# Shaping a nanobody against a DUF4258 protein

An isoleucine stands on a strand of the target, a DUF4258 domain-containing protein from Pseudomonadota, where tryptophan, phenylalanine and arginine side chains of the starting nanobody converge on it. Every structure and every effect on binding described here is computed, not measured.

Target sequence: MKPSATYTMHATQRMHERGITQAHTQIVLKYGEINCDSYVLNQKNTQKTIHDLQKNCRKATPSQQASLQHDLKILKQILDKGGVVVVEYNNAVLTCYNFNSHKRRKNYHR

Starting nanobody: DVQLQESGGGLVQAGGSLRLSCAASGSDFSFDGSGWWRQAPGKEREFVARIIVFGNTYLADSVKGRFTISIDSAENTLALQMNRLKPEDTAVYYCFARYYAAYWGQGTQVTVSS

The predicted pose of the binder on its target:
């Protein structure tokens, strides 16, 4: 019922290579800082998002709490990875990578 | 399915202010992760502002210090307060919600005259 982002063949390959799941990409798309087509969860803003969601959870309905707990689980996985970047345009994920490799790998993503 | 409707657009003099609002259909809808994009004539849609959760927001560099994004939990609406408007801010402003994928409103015109 609820639509999901589509994934290009390139993005699917990168996800496999980099241990990035669709759940990771969806959470980055939901909570990431936007710079052009890039959505970024680094260690700092992931930690802040986790803290803010935990505070907000106390005001949520039961169904909202279940969704928030799922998001928190995935955010903690993203934090353990050191952050994730997702590139998305027109509801299509074009590529993704681990944040700590962002600067070193930009020239190799072609 | 979520339906989003923007309001509050219009014509305003440079230096003025406008407040945009976005309402959503649905009783369990949350504006966490939602925001505003804009599109000027002949240009690509560009990011304006995003609210992640209570107190955690992202703003485009071009609007930092002038625009503020917030959620009105009593009315369950997303708001964009736009101050010190410039002619360059002229665009159609779109509410979006991030709920698995992006959901977009139909847009509201903001025109800033010099």
């Amino acid at each position: 019922m609820k639509p999901s982002a589509t994934y290009t063949m390139h993005a699917t390959q990168r996800m496999h290579e980099r241990g990035i799941t669709q759940a990771h990409t969806q959470i980055v798309l939901k909570y990431g800082e936007i710079n052009c087509d890039s959505y970024v969860l680094n260690q700092k803003n992931t930690q802040k998002t986790i803290h803010d969601l935990q505070k907000n959870c106390r005001k949520a309905t039961p169904s909202q709490q279940a969704s928030l707990q799922h998001d928190l689980k995935i955010l903690k996985q993203i934090l353990d990875k050191g952050g994730v970047v997702v590139v998305e345009y027109n509801n299509a994920v074009l590529t993704c990578y681990n944040f700590n490799s962002h600067k070193r790998r930009k020239n190799y993503h072609r | 399915d979520v339906q989003l409707q923007e309001s509050g657009g219009g014509l305003v003099q440079a230096g003025g202010s406008l407040r945009l609002s976005c309402a959503a259909s649905g009783s369990d809808f949350s504006f966490d992760g939602s925001g505003w994009w804009r599109q000027a004539p002949g240009k690509e849609r560009e990011f304006v502002a995003r609210i992640i959760v209570f107190g955690n927001t992202y703003l485009a560099d071009s609007v930092k210090g002038r625009f503020t994004i917030s959620i009105d939990s009593a009315e369950n609406t997303l708001a964009l307060q736009m101050n010190r408007l410039k002619p360059e801010d002229t665009a159609v402003y779109y509410c979006f919600a991030r709920y698995y994928a992006a959901y977009w409103g139909q847009g509201t015109q903001v025109t800033v005259s010099s």

Numbering is sequential along each chain, not by an antibody scheme. That isoleucine is the target's Ile34. All edits are to the binder, and each mutant is compared with the parent sequence, the best design up to that point.

## I52K, V53P and N56R

In the binder's CDR2, Ile52 rests against target Tyr31, Val53 against Leu53, and Asn56 against Lys48, with a hydrogen bond to Asp52. With I52K, V53P and N56R in place, the binder is predicted to fall far short of the parent sequence. No reliable pose emerges, so the cause cannot be traced to any one edit.

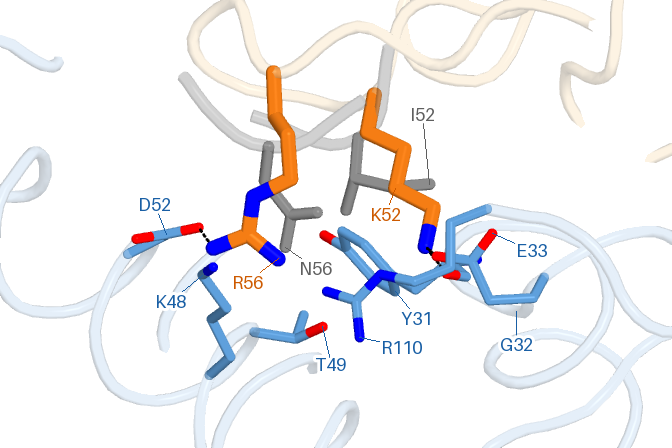
N56R and I52K near target Tyr31, Lys48 and Asp52, with old side chains gray, new ones orange and target residues blue. Dashes in these pictures mark polar contacts in a single prediction; the text counts only contacts that most of the models share.

## D28N, R50V and Y58S

Binder Asp28 has no steady partner. Arg50 hydrogen-bonds to the target backbone at Leu29, Lys30 and Gly32 and meets Ile34 and Tyr39, while Tyr58 covers Gly32 and Glu33 and bonds to Asn45. Computationally, this mutant binds very unfavorably compared with the parent sequence. Its pose is unresolved; one plausible cause is that valine cannot supply arginine's hydrogen bonds.

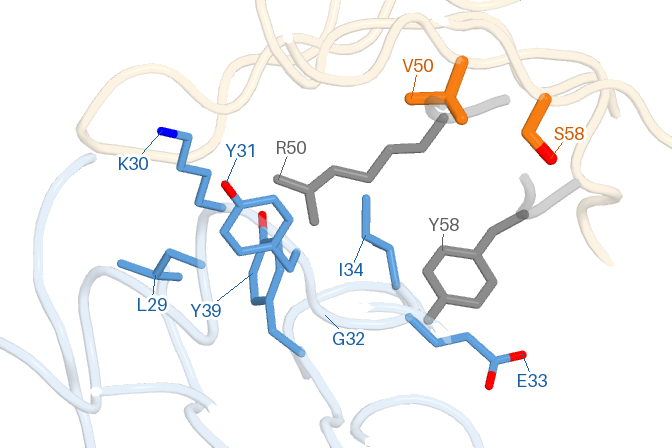
R50V and Y58S beside target Leu29 through Ile34 and Tyr39.

## S30N, Y58Q and A101R

Binder Ser30 is free of the target, Tyr58 lies over Gly32 and Glu33, and Ala101 in CDR3 touches Ser4. For these edits, the model expects binding to rise sharply, and the mutant becomes the parent sequence. Gln58 meets target Glu33 and Ile34 and hydrogen-bonds to the Ile34 backbone, while Arg101 reaches Pro3 and Asn91. Binder Asn30 stays unengaged, and Asn56 loses its bond to target Asp52. Glutamine's amide may suit the strand's exposed backbone, though its contribution is not isolated.

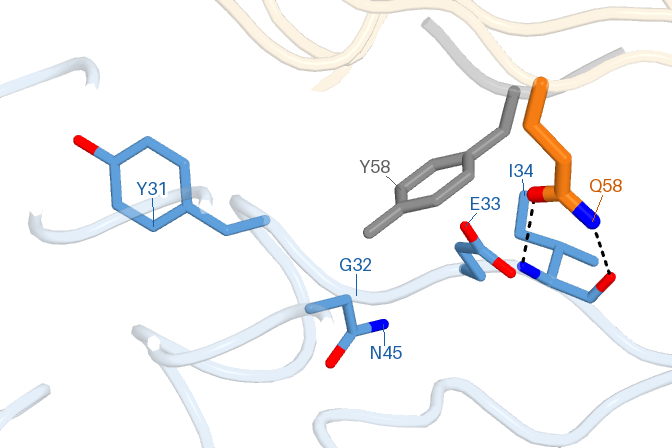
Y58Q beside target Glu33, Ile34 and Asn45.

## G33R

Gly33, in the binder's CDR1, grazes target Lys30. With G33R in place, the binder is expected to underperform the parent sequence by a wide margin. The arginine presses against Lys30, bringing positive charges together, and binder Arg50 and Arg98 no longer nestle against target Tyr39. Repulsion and crowding probably both count.

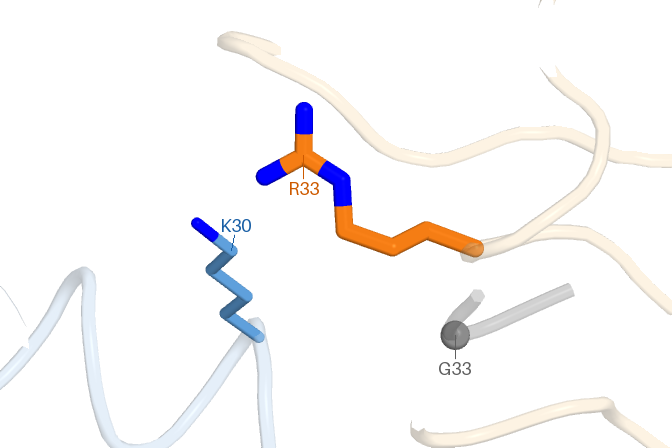
G33R next to target Lys30.

## F54R, F96W and A102I

Binder Phe54 lies against Asp52, Leu53 and Asn56 of a target helix, Phe96 skims Ile34, and Ala102 makes a backbone hydrogen bond to Asn91. In the calculation, this mutant binds far less favorably than the parent sequence. The pose shifts: Arg54 only brushes target Asn56, Trp96 hardly engages, and Ile102 touches Asn91 without the bond. Binder Arg98 also loses its hydrogen bond to target Tyr39. Removing the ring from the helix may contribute.

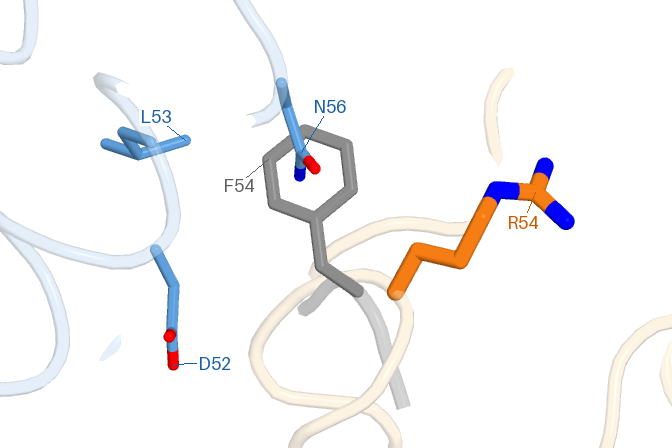
F54R facing target Asp52, Leu53 and Asn56.

## R50H, Y100M and Y103Q

Binder Arg50 grips the target backbone around Lys30, Tyr100 leans on Lys2, and Tyr103 grazes Pro3. The model expects binding to fall. His50 keeps contact with target Ile34 but loses the backbone bonds and Tyr39; Met100 scarcely reaches Lys2, and Gln103 has no steady partner. Histidine is probably too short to replace arginine here, which fits the earlier result with valine.

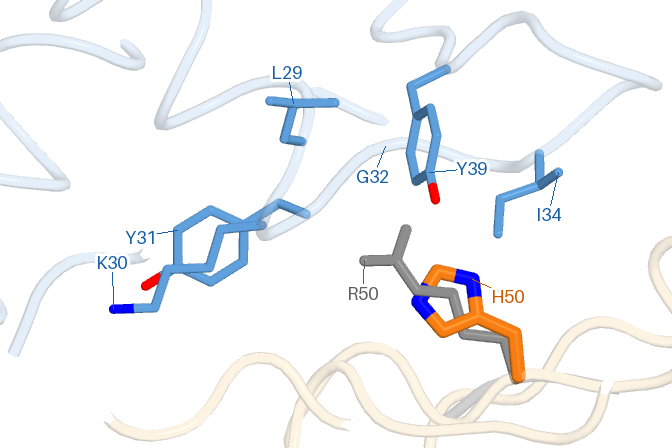
R50H near target Leu29 through Gly32, Ile34 and Tyr39.

## V53A, F54W and Y103F

Binder Val53 now touches target Tyr31 and Leu53, Phe54 sits on the neighboring helix surface, and Tyr103 skims Pro3. With these edits in place, the binder is predicted to trail the parent sequence badly. Ala53 keeps only Tyr31, and Phe103 is unengaged. Trp54 leaves target Asp52 and Leu53, retaining Asn56 and reaching Ala60, Gln64 and Leu68. Both CDR2 edits thus uncover Leu53, a hydrophobic loss that the larger ring may not repay.

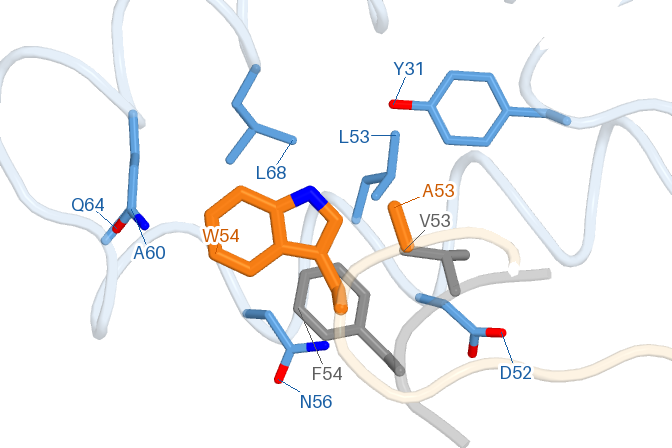
F54W and V53A near target Tyr31, Leu53, Asn56 and Leu68.

## N56R

Binder Asn56 currently touches only target Lys48. Computationally, the binder carrying N56R alone binds favorably compared with the parent sequence, and replaces it. Arg56 stays against Lys48, hydrogen-bonds to Thr49 and forms a salt bridge with Asp52. These gains apparently outweigh the like charge of Lys48. The first mutant also carried this edit, so its poor prediction points toward I52K, V53P or their combination with it.

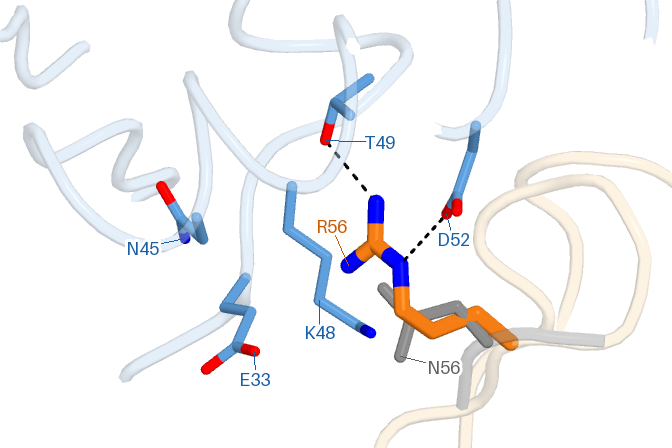
N56R among target Lys48, Thr49 and Asp52.

## I52G, V53P and T57I

Binder Ile52 and Val53 both meet target Tyr31, Val53 also meets Leu53, and Thr57 has no steady contact. For these edits, the model expects a steep fall in binding. Gly52 lets go of the tyrosine, Pro53 trades Leu53 for Lys30, and Ile57 finds no partner. Less hydrophobic cover and a proline-constrained loop are likely costs.

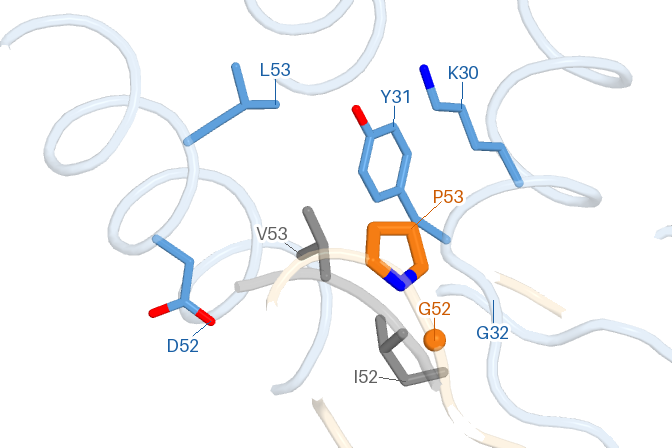
V53P and I52G near target Lys30, Tyr31 and Leu53.

## F29Y, Y100G and A102P

Binder Phe29 is unengaged, Tyr100 rests on target Pro3, and Ala102 bonds to Asn91 through its backbone. With these edits in place, the binder is predicted to roughly match the parent sequence, which is kept. Tyr29 finds no partner, Gly100 skims the target's N-terminal stretch and Gln26, and Pro102, lacking a backbone NH, simply lies against Asn91. Binder Tyr99 settles onto Lys2 and Pro3, perhaps compensating for the lost ring.

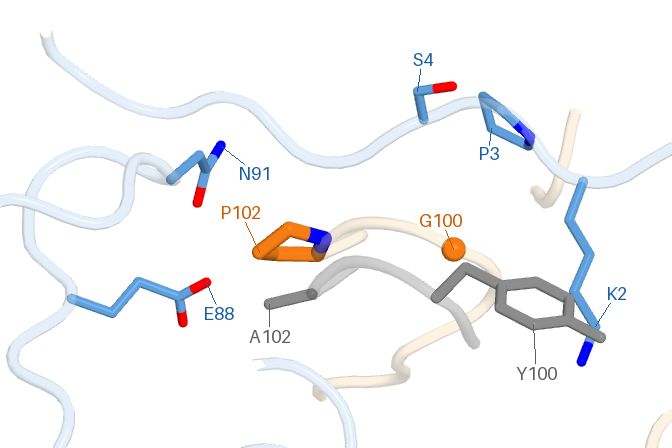
Y100G and A102P near target Lys2, Pro3, Ser4 and Asn91.

## S34M, Y100G and A102P

Binder Ser34, in CDR1, has no steady target contact; Tyr100 and Ala102 again start on target Pro3 and Asn91. In the calculation, this mutant binds more favorably than the parent sequence and takes its place. CDR3 rearranges as before, with Tyr99 on Lys2 and Pro3, while Arg50 loses its bond to the target's Leu29 backbone. The difference from the preceding mutant is gaining S34M and omitting F29Y. Neither position engages the target, so the contacts do not explain the gain.

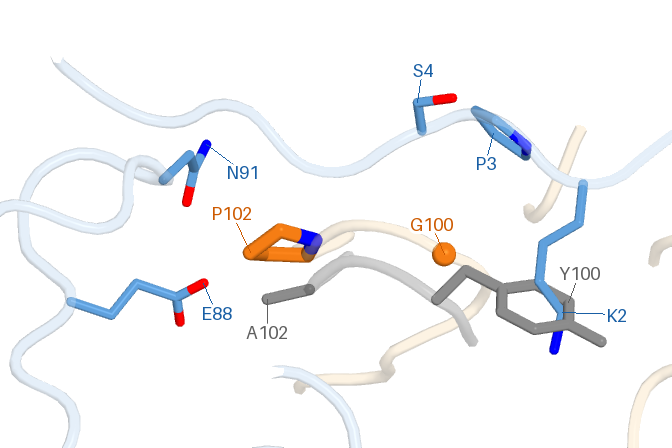
Y100G and A102P beside target Pro3, Glu88 and Asn91.

## F54Y, R98K and Y99W

Binder Phe54 spans target Asp52, Leu53, Asn56 and Leu68, and Tyr99 covers Lys2 and Pro3. Arg98 touches Leu29, hydrogen-bonds to Tyr39 and forms a salt bridge with Glu88. The model expects binding to fall greatly. Tyr54 gains a backbone hydrogen bond with target Asn56 but leaves Asp52 and Leu53, and Trp99 just brushes Lys2. Lys98 keeps only Leu29, suggesting that charge alone cannot replace arginine's reach and branched head.

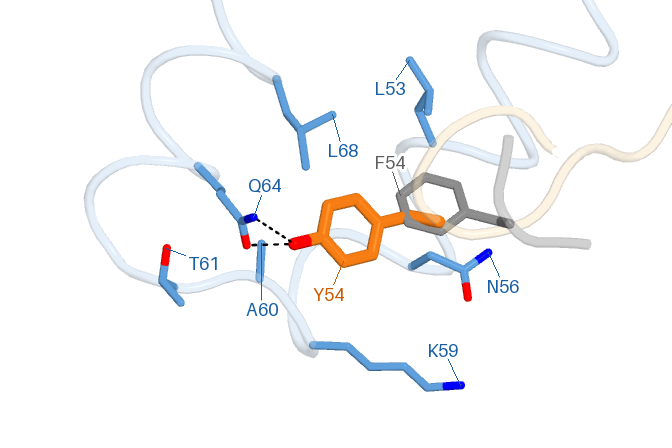
F54Y near target Leu53, Asn56 and Leu68.

## R98N, G100K and R101Q

Binder Arg98 links target Tyr39 and Glu88, Gly100 skims the N-terminal stretch, and Arg101 rests on Pro3. With these edits in place, the binder is expected to fall far below the parent sequence. Asn98 has no steady partner, Lys100 and Gln101 make only glancing contact, and Tyr99 leaves target Lys2 and Pro3. The likely cause is this broad release of CDR3.

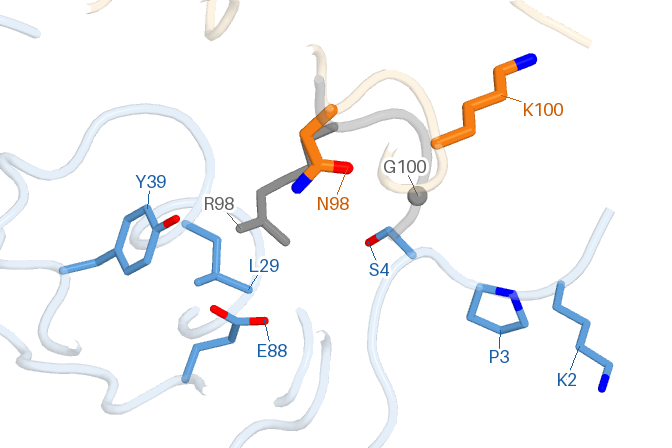
G100K and R98N near target Pro3, Ser4, Tyr39 and Glu88.

## I52G, Y99R and P102A

Binder Ile52 meets target Tyr31, Tyr99 covers Lys2 and Pro3, and Pro102 lies against Asn91. Computationally, this mutant binds unfavorably compared with the parent sequence. Gly52 again abandons Tyr31, and Arg99 only grazes Pro3. Ala102 regains its backbone bond to Asn91, but framework Trp104 loses its own bond there. Lost nonpolar contact at binder positions 52 and 99 plausibly accounts for the decline.

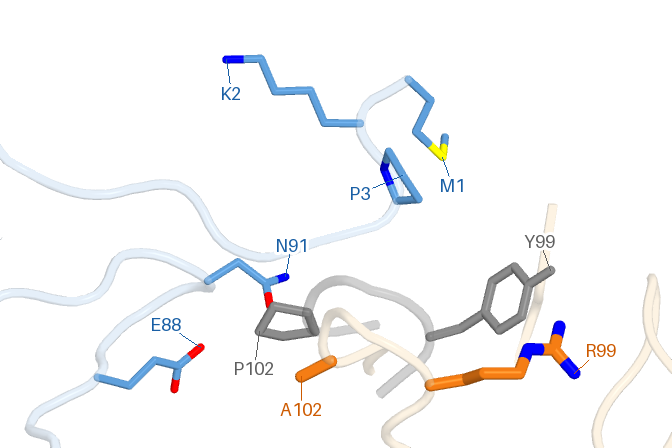
Y99R and P102A near target Lys2, Pro3 and Asn91.

## F29Y, I52L and Y99E

Binder Phe29 is unengaged, while Ile52 and Tyr99 rest on target Tyr31 and on Lys2 and Pro3, respectively. For these edits, the model expects binding to fall. Tyr29 stays unengaged, Leu52 only skims the target around Tyr31, and Glu99 forms no salt bridge with Lys2. Shape seems to matter: leucine does not reproduce isoleucine's fit, nor glutamate the ring's cover.

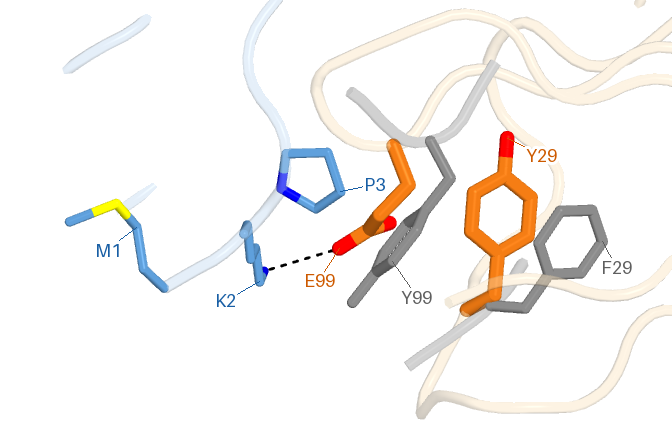
Y99E and F29Y, with target Met1, Lys2 and Pro3.

## Q58Y, R98H and Y99G

Binder Gln58 bonds to the target's Ile34 backbone, Arg98 to Tyr39 and Glu88, and Tyr99 covers Lys2 and Pro3. With these edits in place, the binder is predicted to lag far behind the parent sequence. The pose moves: Tyr58 merely brushes Ile34, His98 touches Leu29 and Lys30 without arginine's bonds, and Gly99 is unengaged. Binder Trp37 and Phe54 also lose contacts, probably because several anchors are removed together.

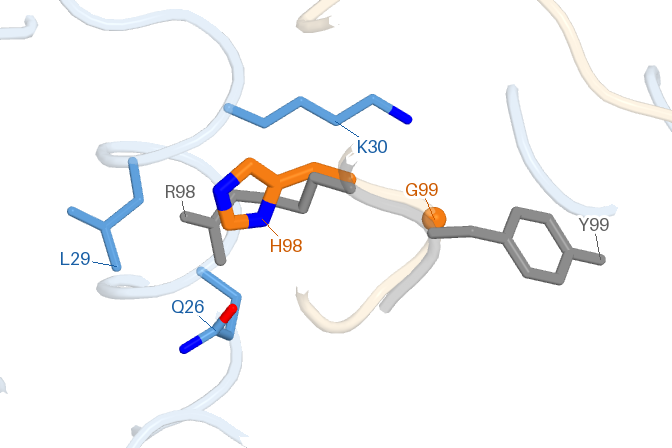
R98H and Y99G near target Gln26, Leu29 and Lys30, with the old binder laid onto the new pose.

## F96L

Binder Phe96, in CDR3, just grazes target Tyr39. Computationally, the binder carrying F96L binds comparably to the parent sequence, which is retained. Leu96 has no steady target contact, while Arg50 regains its bond to the target's Leu29 backbone and Pro102 reaches Glu88. The ring apparently adds little.

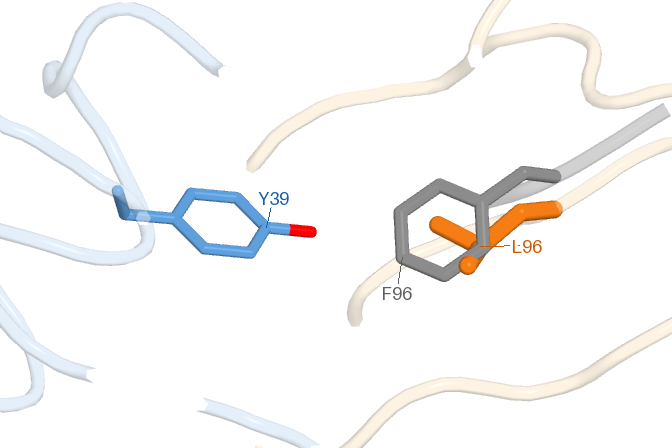
F96L near target Tyr39.

## What the target asks of a binder

The best design carries S30N, S34M, N56R, Y58Q, Y100G, A101R and A102P. It is predicted to bind far better than the starting nanobody, with a confidently modelled interface.

Final sequence: DVQLQESGGGLVQAGGSLRLSCAASGSDFNFDGMGWWRQAPGKEREFVARIIVFGRTQLADSVKGRFTISIDSAENTLALQMNRLKPEDTAVYYCFARYGRPYWGQGTQVTVSS

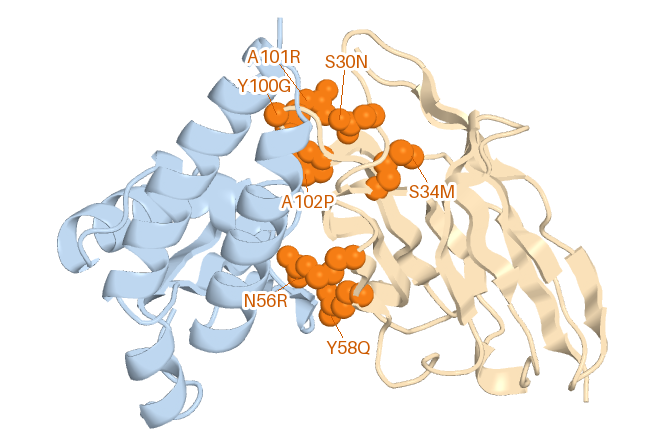
The final complex, target pale blue and binder pale orange, with side chains that differ from the start as orange spheres.

The predictions favor arginine at binder position 50 for the target backbone at Lys30 and Gly32, at 98 for Tyr39 and Glu88, and at 56 for Thr49 and Asp52. Only the last is tested in isolation. They also favor Gln58 on the backbone of target Ile34, whose side chain is covered by the unedited framework residues Trp37 and Phe47.

Around these polar anchors, the predictions favor closely fitted nonpolar surfaces: binder Ile52 and Val53 on target Tyr31, Phe54 on the patch around Leu53 and Leu68, and Tyr99 on Lys2 and Pro3. Binder Arg101, Pro102 and Trp104 extend the interface over target Pro3 and Asn91.

The predictions disfavor a bulky positive residue at binder position 33, beside target Lys30. They also disfavor mutants that shorten Arg50 or Arg98 or replace Ile52, Val53, Phe54 or Tyr99, even conservatively, although those edits always come in groups and their separate costs remain inferences.